# Swapping side chains on a minibinder for an acetyltransferase

A histidine sits in a short loop between a strand and a helix of this target, an amino-acid acetyltransferase from Actinomycetes. It is the only histidine in a site rich in leucine, valine and alanine, where a 65-residue minibinder was modelled. Every structure and binding effect described here is a computed prediction, with no experiment behind it.

Target sequence: MATGRILRALPSWFGLEEAVRDYVGDASVLPSYLAVSGSATIGVALVRRHFPESAELHLIAVHPDARGSGAGTLLLNAVEEDLRCAGVRLLQVKTIGASYEHEGYAQTRGFYRARGFLPVAEMRGLVWDGPTLLLVKVIAPDP

Starting binder: MIEVRKVPLVEMLRRLVRQARETPDEGVFEFIARIVLEFVEENEEAQEIMRENREVYERFVAAVQ

Folding the sequences together gives this model.
Amino acid sequence: MATGRILRALPSWFGLEEAVRDYVGDASVLPSYLAVSGSATIGVALVRRHFPESAELHLIAVHPDARGSGAGTLLLNAVEEDLRCAGVRLLQVKTIGASYEHEGYAQTRGFYRARGFLPVAEMRGLVWDGPTLLLVKVIAPDP
Amino acid sequence: MIEVRKVPLVEMLRRLVRQARETPDEGVFEFIARIVLEFVEENEEAQEIMRENREVYERFVAAVQ
């Protein structure tokens, strides 16, 4: 059942993460962050620790009606502050690469670039059949 | 005013399932479905929550086809 659903409308990282999870099965914490407006959850972020020095923004999502509200920035700020305090030095994110033309993903790449994420590599067939852009942000050490 | 809260994954999932039950908006439902199904195959707590909410799980799977 699980393998048959990898290719549906899910984002490219959902199904293939199982293979990657076996490699990093000792990841220490998968903390969750909620962006809340009044009583409603309008965004989430999930972080995976891979090594003491590095973490991954596994998922960040903002409800379509709340886009442009600053929710994504607030989520990322909270994640980065926690990682900084924990001594994490690298935060990676995988997103859809530019050779797959889509205005929404272009805006997502822009969001990360504006916040100091640097492109590392674009790969095809990594977590889906198309291009994945790996971005990394260096986290300044806690003073 | 948007507030960010750090919560256990179980609490996040339960809040999302409740919101999915209450929303008439198909787009909001699909948004939630994609988040929750991220965990169902690998996380025992997510599996338990979906077993407790089997009808919602089936709707989630249908929504992301």

The binder's strand paired with target S32, L34 and V36 through backbone hydrogen bonds. Its first helix lay across the target's sheet, and its second reached the histidine, H63. A script chose the swaps, and each trial was built on and compared with the incumbent, the best design so far.

## Trial 1: E3D and L16K

In the binder's strand, E3 shared a backbone hydrogen bond with target V36, while L16 in the first helix grazed target T41. With E3D and L16K in place, predicted binding was far weaker than the incumbent's, and both were dropped.

No reliable bound structure emerged. Aspartate is a poor strand former and lysine adds charge to a nonpolar position, so either could have hurt.

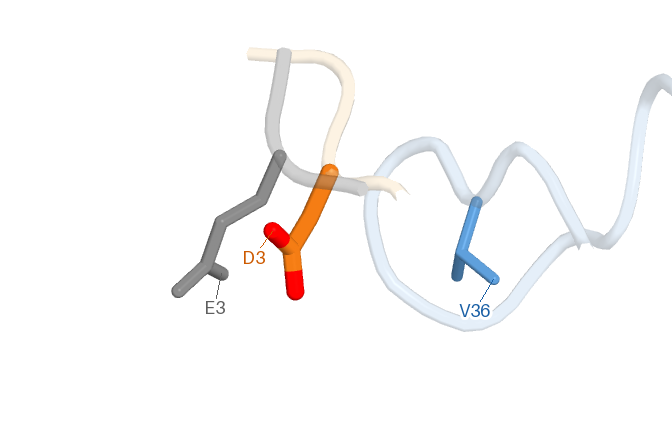
E3D beside target V36, with the old side chain in gray, the new one in orange and the target in blue. Throughout, dashed lines are the polar contacts of just the one model drawn; the text follows the consensus of the predictions, so the two can differ.

## Trial 2: M12Q and R34F

The first helix's M12 nestled against target S32, L34, V44 and L46, and the second helix's R34 brushed target F14. With M12Q and R34F, the modelled binder appeared to underperform the incumbent badly.

The discarded variant could not be placed with confidence. A polar amide probably suits that greasy patch less well than methionine does, although R34F may share the blame.

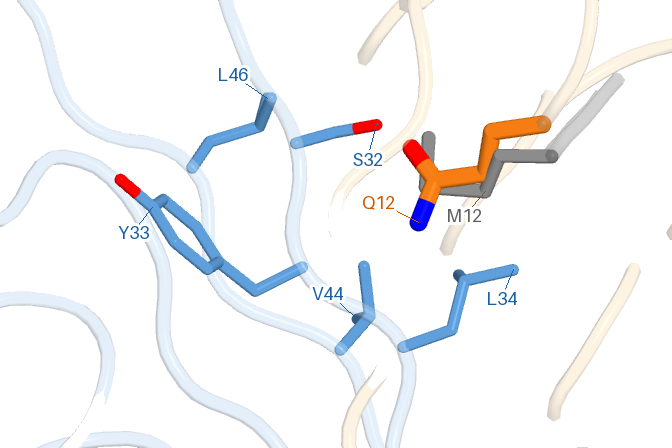
M12Q among target S32, L34, V44 and L46.

## Trial 3: V4F and F31Y

Strand residue V4 fitted against target Y33, L74, L75 and A78, while F31 in the second helix met target A61, V62 and H63. V4F and F31Y left a much weaker predicted binder, and the incumbent stayed.

There was no trustworthy complex to inspect. Phenylalanine may be too bulky for the valine's niche, or tyrosine's hydroxyl may have lacked room.

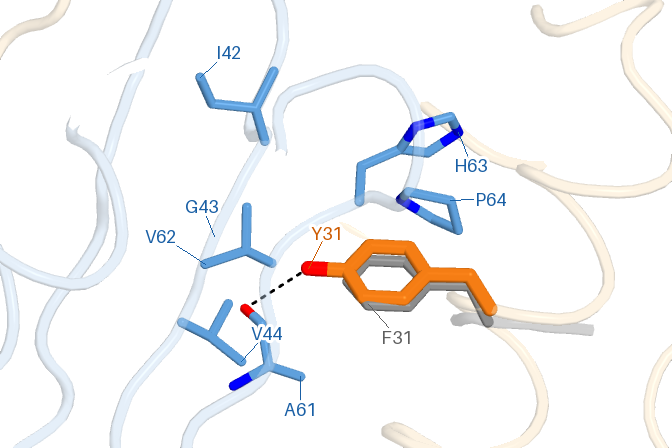
F31Y near target A61, V62 and H63.

## Trial 4: V7A and R34Y

Binder V7 hydrogen-bonded to the backbone of target S32 and leaned on target L34, while binder R34 skimmed target F14. When V7A and R34Y were introduced, the computed verdict was impaired binding, so neither was kept.

The binder's placement became uncertain. Alanine offers less nonpolar surface than valine and favors strands less, a plausible cost that cannot be separated from R34Y.

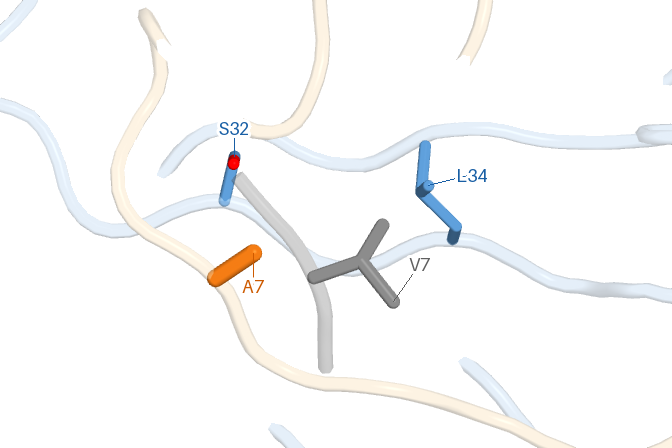
V7A beside target S32 and L34.

## Trial 5: V7S and R15I

Both V7 in the strand and R15 in the first helix rested on target L34. Relative to the incumbent, V7S and R15I seemed to disfavor complex formation in the model and were set aside.

S7 still hydrogen-bonded to target S32 but lost the packing on L34, and I15 only grazed target L34 and T41. Binder V28 also left target H63. Thinner cover over the target's L34 may explain the decline.

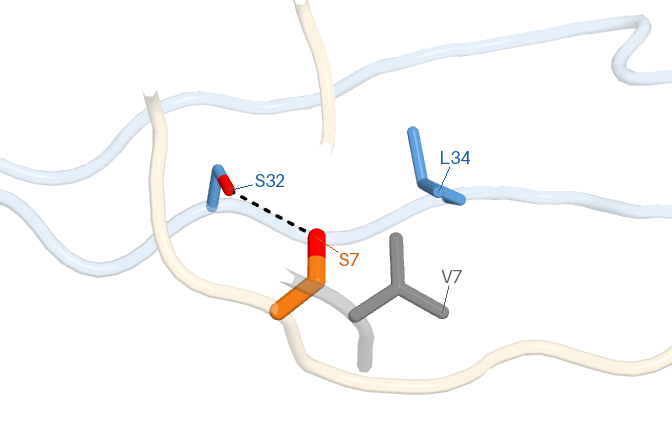
V7S beside target S32 and L34.

## Trial 6: V4W and Q19Y

Binder V4 occupied the niche by target L74 and L75, and Q19 in the first helix hydrogen-bonded to the backbone of target T41. With V4W and Q19Y in place, computed binding was far weaker than the incumbent's.

The rejected variant had no dependable docking arrangement. Tryptophan may have overfilled the niche, and tyrosine may have failed to replace glutamine's hydrogen bond.

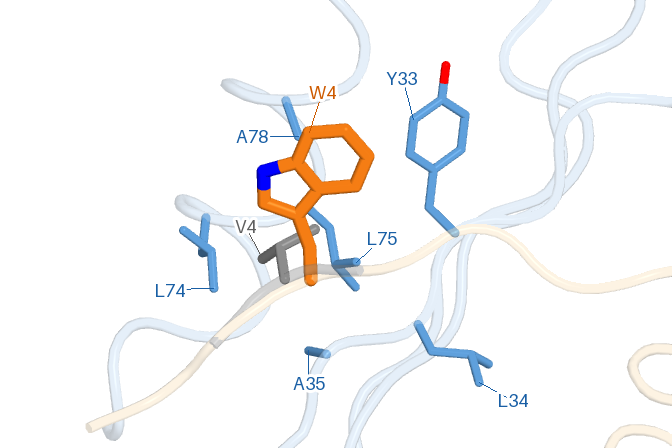
V4W among target Y33, L74, L75 and A78.

## Trial 7: L16K and V61I

Binder L16 lightly touched target T41, as V61 in the fourth helix did target R8. Carrying L16K and V61I, the modelled binder appeared to fall far short of the incumbent, still the starting design.

No convincing complex was found. Both trials containing L16K went badly, which casts suspicion on the lysine, though it was never tested alone.

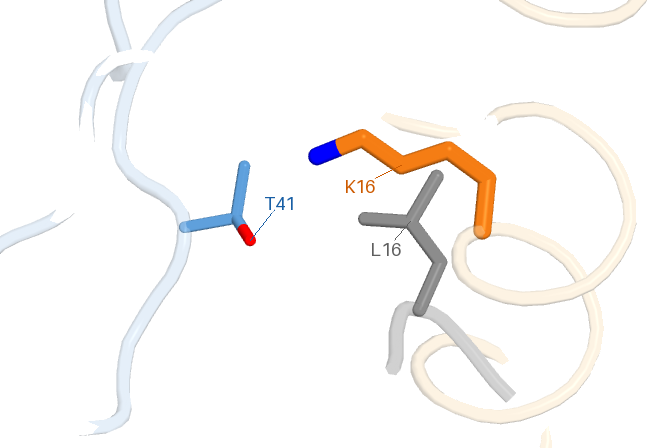
L16K beside target T41.

## Trial 8: F31W and E44P

Binder F31 lay against target A61, V62 and H63, while E44 in the third helix had no lasting target contact. F31W and E44P made a much stronger predicted binder, which became the incumbent.

W31 kept target V62 and H63 and extended to T41, I42, G43 and P64. P44 stayed clear of the target. The larger indole probably bridged these two stretches of target chain, with the glycine leaving room for it, but this trial alone could not divide the credit.

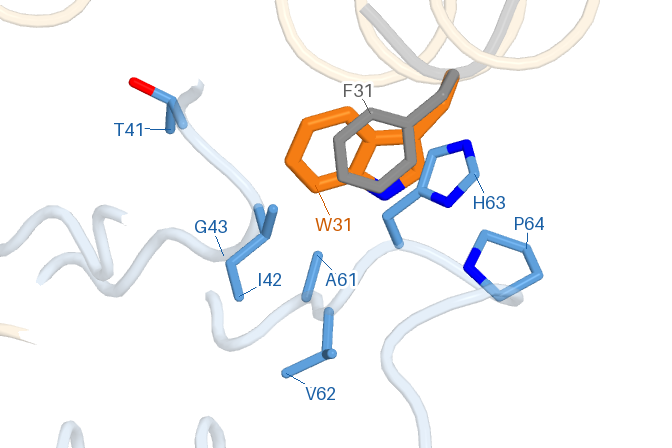
F31W among target I42, G43, V62, H63 and P64, with the old binder laid onto the new pose.

## Trial 9: E45Q and R51A

In the binder's third helix, E45 just reached target V29, and R51 had no regular partner on the target. For E45Q and R51A, the predicted verdict was essentially no change, and the incumbent remained.

Neither new residue engaged the target, and binder V4 lost contact with target A78. The two charges apparently contributed little.

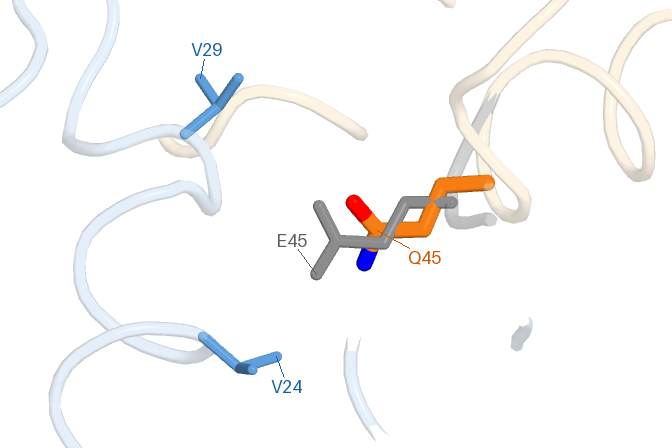
E45Q with target V24 and V29.

## Trial 10: L9E and R54L

L9 in the first helix pressed on target L46, whereas R54 in the fourth lay off the interface. Compared with the incumbent, L9E and R54L were predicted to disfavor the complex and were dropped.

E9 still touched target L46, and L54 found no partner, so the contacts reveal little. Placing a carboxylate against leucine may have carried a desolvation cost.

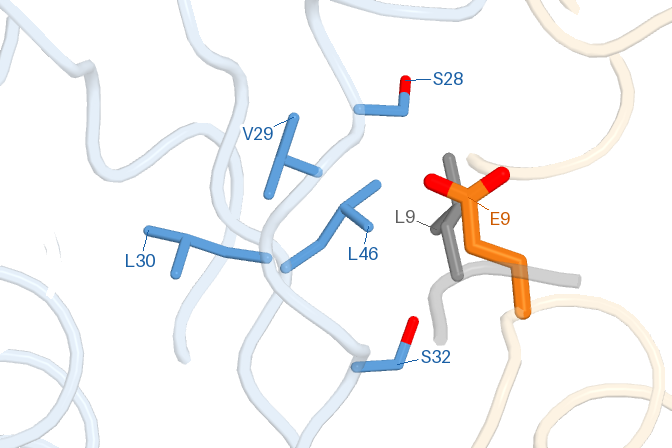
L9E near target L30, S32 and L46.

## Trial 11: W31H and P44E

Binder W31 spanned target T41 to G43 and V62 to P64, while binder P44 made no stable contact. With W31H and P44E in place, expected binding fell far below the incumbent's, and both were rejected.

Neither new residue held onto the target. The binder shifted, and its L16 and Q19 lost their packing against target T41. Histidine is probably too small and polar to stand in for the indole.

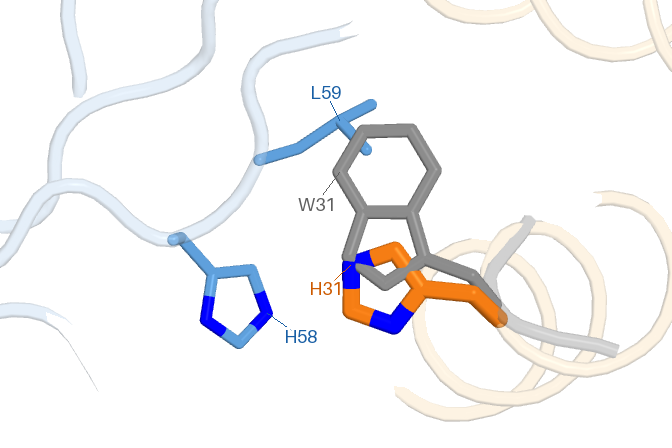
W31H with target H58 and L59, the old binder superimposed on the new pose.

## Trial 12: V4L and R51W

Binder V4 contacted target Y33, L74, L75 and A78, and binder R51 sat outside the interface. With V4L and R51W, the modelled binder appeared to match the incumbent, which kept its place.

L4 retained target L74, L75 and A78 but gave up Y33, and W51 gained no foothold. The niche seemed to tolerate a slightly larger aliphatic side chain.

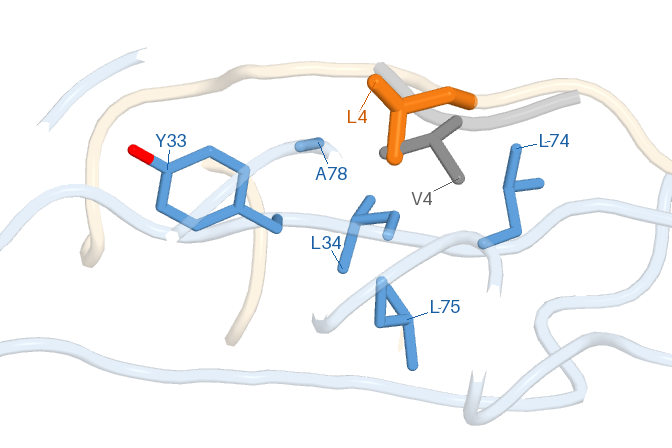
V4L among target Y33, L74, L75 and A78.

## Trial 13: I2M and W31L

Just before the binder's strand, I2 tucked among target A35, I42, S69, A71 and L74. W31 covered the patch around target G43 and H63. I2M and W31L produced a far weaker predicted binder and were not kept.

M2 lost target A35 and L74, L31 only skimmed target A61 to P64, and the binder moved. Leucine likely lacked the indole's reach, although both swaps cost contacts.

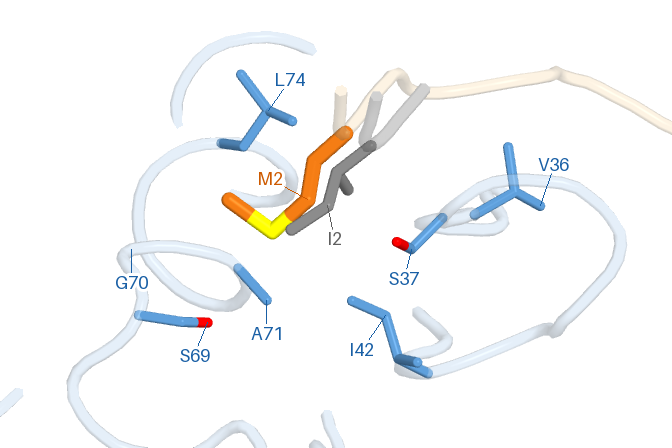
I2M among target I42, S69, A71 and L74.

## Trial 14: W31F and M50L

W31F restored the original ring where tryptophan had bridged target G43 and H63, and M50L changed a third-helix residue away from the interface. The computed verdict was a large impairment, so the incumbent stood.

In a shifted pose, F31 touched target I42, A61, V62 and H63 but missed T41, G43 and P64. Binder P44 was still present, suggesting that the proline could not sustain the earlier gain by itself.

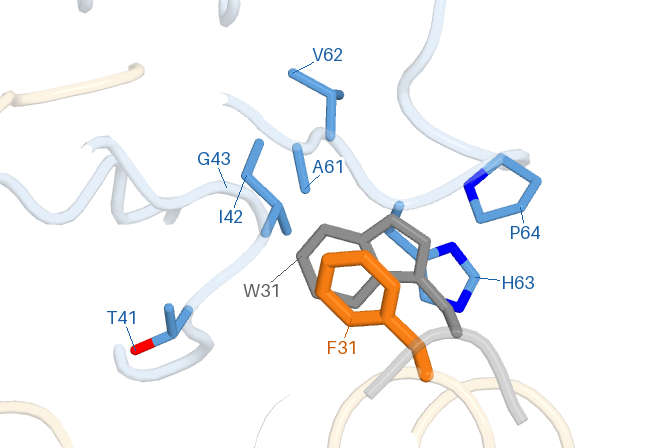
W31F among target I42, G43, A61, H63 and P64.

## Trial 15: W31L and R51Q

Binder W31 lay across target I42, G43, H63 and their neighbors, while binder R51 had no persistent contact. Relative to the incumbent, W31L and R51Q seemed to strongly disfavor the modelled complex and were discarded.

L31 reached only target A61, Q51 remained unengaged, and the binder slid. Leucine had now fared poorly alongside two different swaps, pointing to a need for a broad ring.

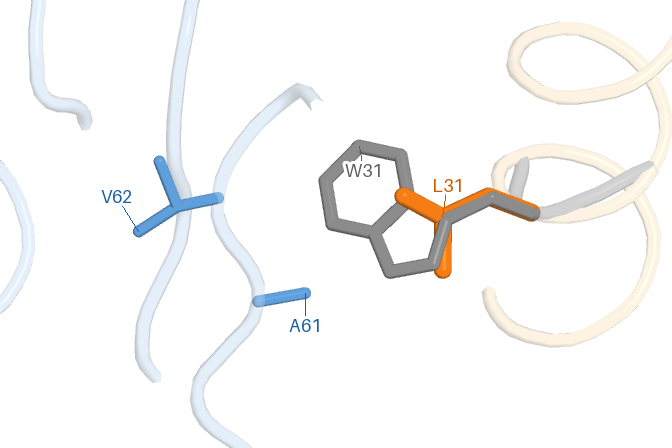
W31L beside target A61 and V62, with the old binder overlaid on the new pose.

## Trial 16: R5Q and K6A

In the binder's strand, R5 paired with the backbone of target L34, and K6 touched target P31 and Y33 and formed a salt bridge with D82. With R5Q and K6A in place, predicted binding was about the same, and the incumbent was retained.

The pose shifted, but Q5 kept the backbone bond and A6 still met target Y33. Binder V4 gained target A35. The salt bridge was apparently dispensable, or its loss was offset.

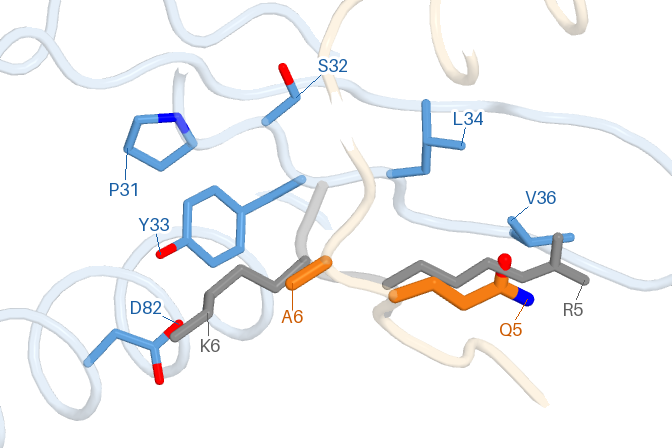
R5Q and K6A with target P31, Y33, L34 and D82.

## Trial 17: I2M and M50L

Binder I2 sat among target A35, I42, S69, A71 and L74, and binder M50 had no steady partner. With I2M and M50L, the design appeared to equal the incumbent in predicted binding and did not replace it.

M2 traded target A35 and L74 for G70, while L50 stayed off the interface. Tolerance of this pair suggests that losing W31 drove the declines in trials 13 and 14.

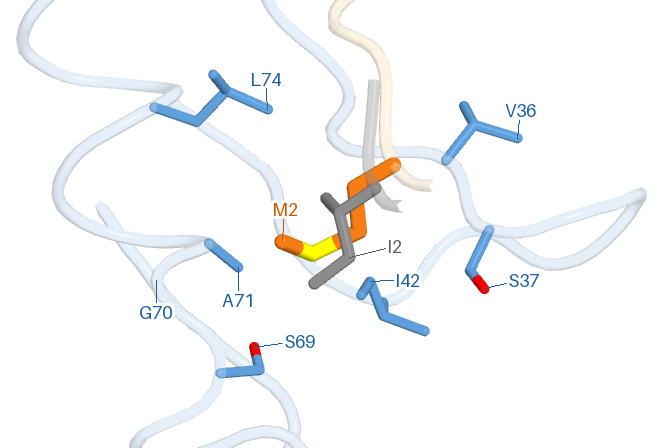
I2M among target I42, S69, G70 and A71.

## Trial 18: W31T and P44V

Binder W31 rested on the surface around target G43 and H63, while binder P44 lay apart from the target. Once W31T and P44V were introduced, the predicted verdict was severe impairment, and neither went forward.

Neither replacement made a lasting contact. The binder repositioned, and its L16 and Q19 stopped packing against target T41. Threonine was probably far too short to fill the indole's place.

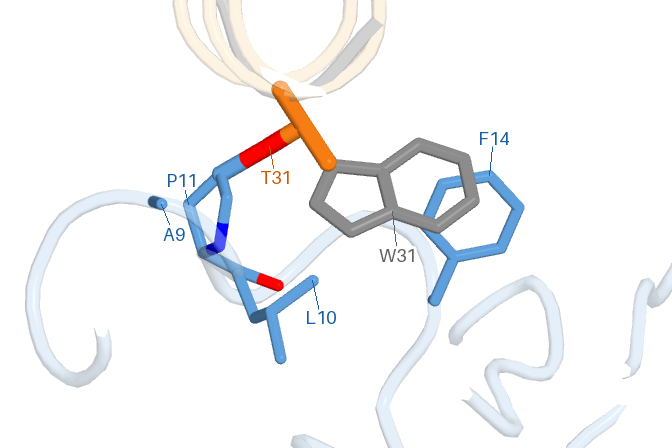
W31T with target A9, L10, P11 and F14, the old binder laid onto the new pose.

## Trial 19: V4I and R5E

Binder V4 sat against target Y33, L74, L75 and A78, and binder R5 bonded to the backbone of target L34. V4I and R5E yielded a stronger predicted binder, the new incumbent.

I4 exchanged target Y33 for A35 and kept the rest. E5 preserved the backbone bond and added contact with target V36, while binder M12 picked up target L46. Isoleucine may fill the niche better while keeping valine's strand-friendly branching, but neither swap was isolated.

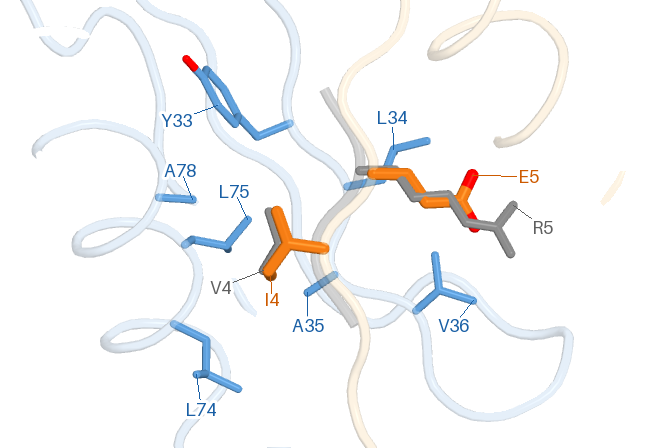
V4I and R5E with target L34, A35, V36, L74, L75 and A78.

## The resulting design

The best design came from trial 19. It carried V4I, R5E, F31W and E44P, had a confidently modelled interface, and was predicted to bind far better than the start.

Final binder: MIEIEKVPLVEMLRRLVRQARETPDEGVFEWIARIVLEFVEENPEAQEIMRENREVYERFVAAVQ

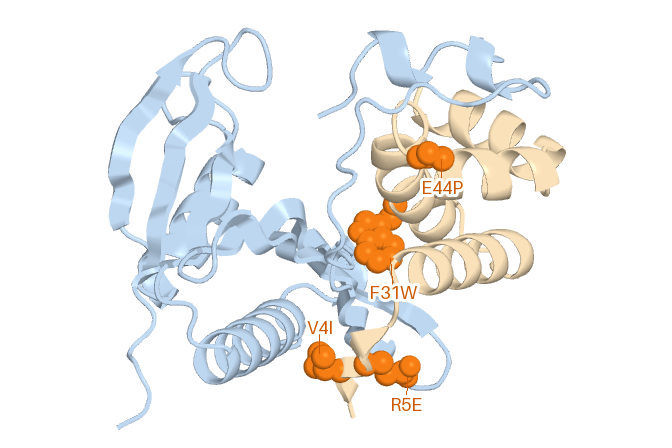
The final complex, with the target in pale blue, the binder in pale orange and side chains that differ from the start as orange spheres.

## What this target wants from a binder

The predictions most clearly favored tryptophan at binder position 31, spanning target I42 and G43 on one side and V62 to P64 on the other. Every variant that replaced it, whether with phenylalanine, histidine, leucine or threonine, did far worse.

They also favored a binder strand whose positions 3, 5 and 7 pair with the backbone of target V36, L34 and S32. Position 4 suited an aliphatic side chain against target L74, L75 and A78, and did best as isoleucine alongside E5. Position 2 accepted isoleucine or methionine. Across the target's sheet, the best design kept nonpolar L9, M12, L16, I35 and F39, with binder Q19 hydrogen-bonding to target T41.

The predictions argued against aromatic rings at binder position 4, small residues at 7, and polar or charged ones at 9, 12 and 16, though all of that evidence came from paired swaps. Changes at positions 45, 50 and 51, and even removal of the K6 salt bridge, could be made with little effect on predicted binding.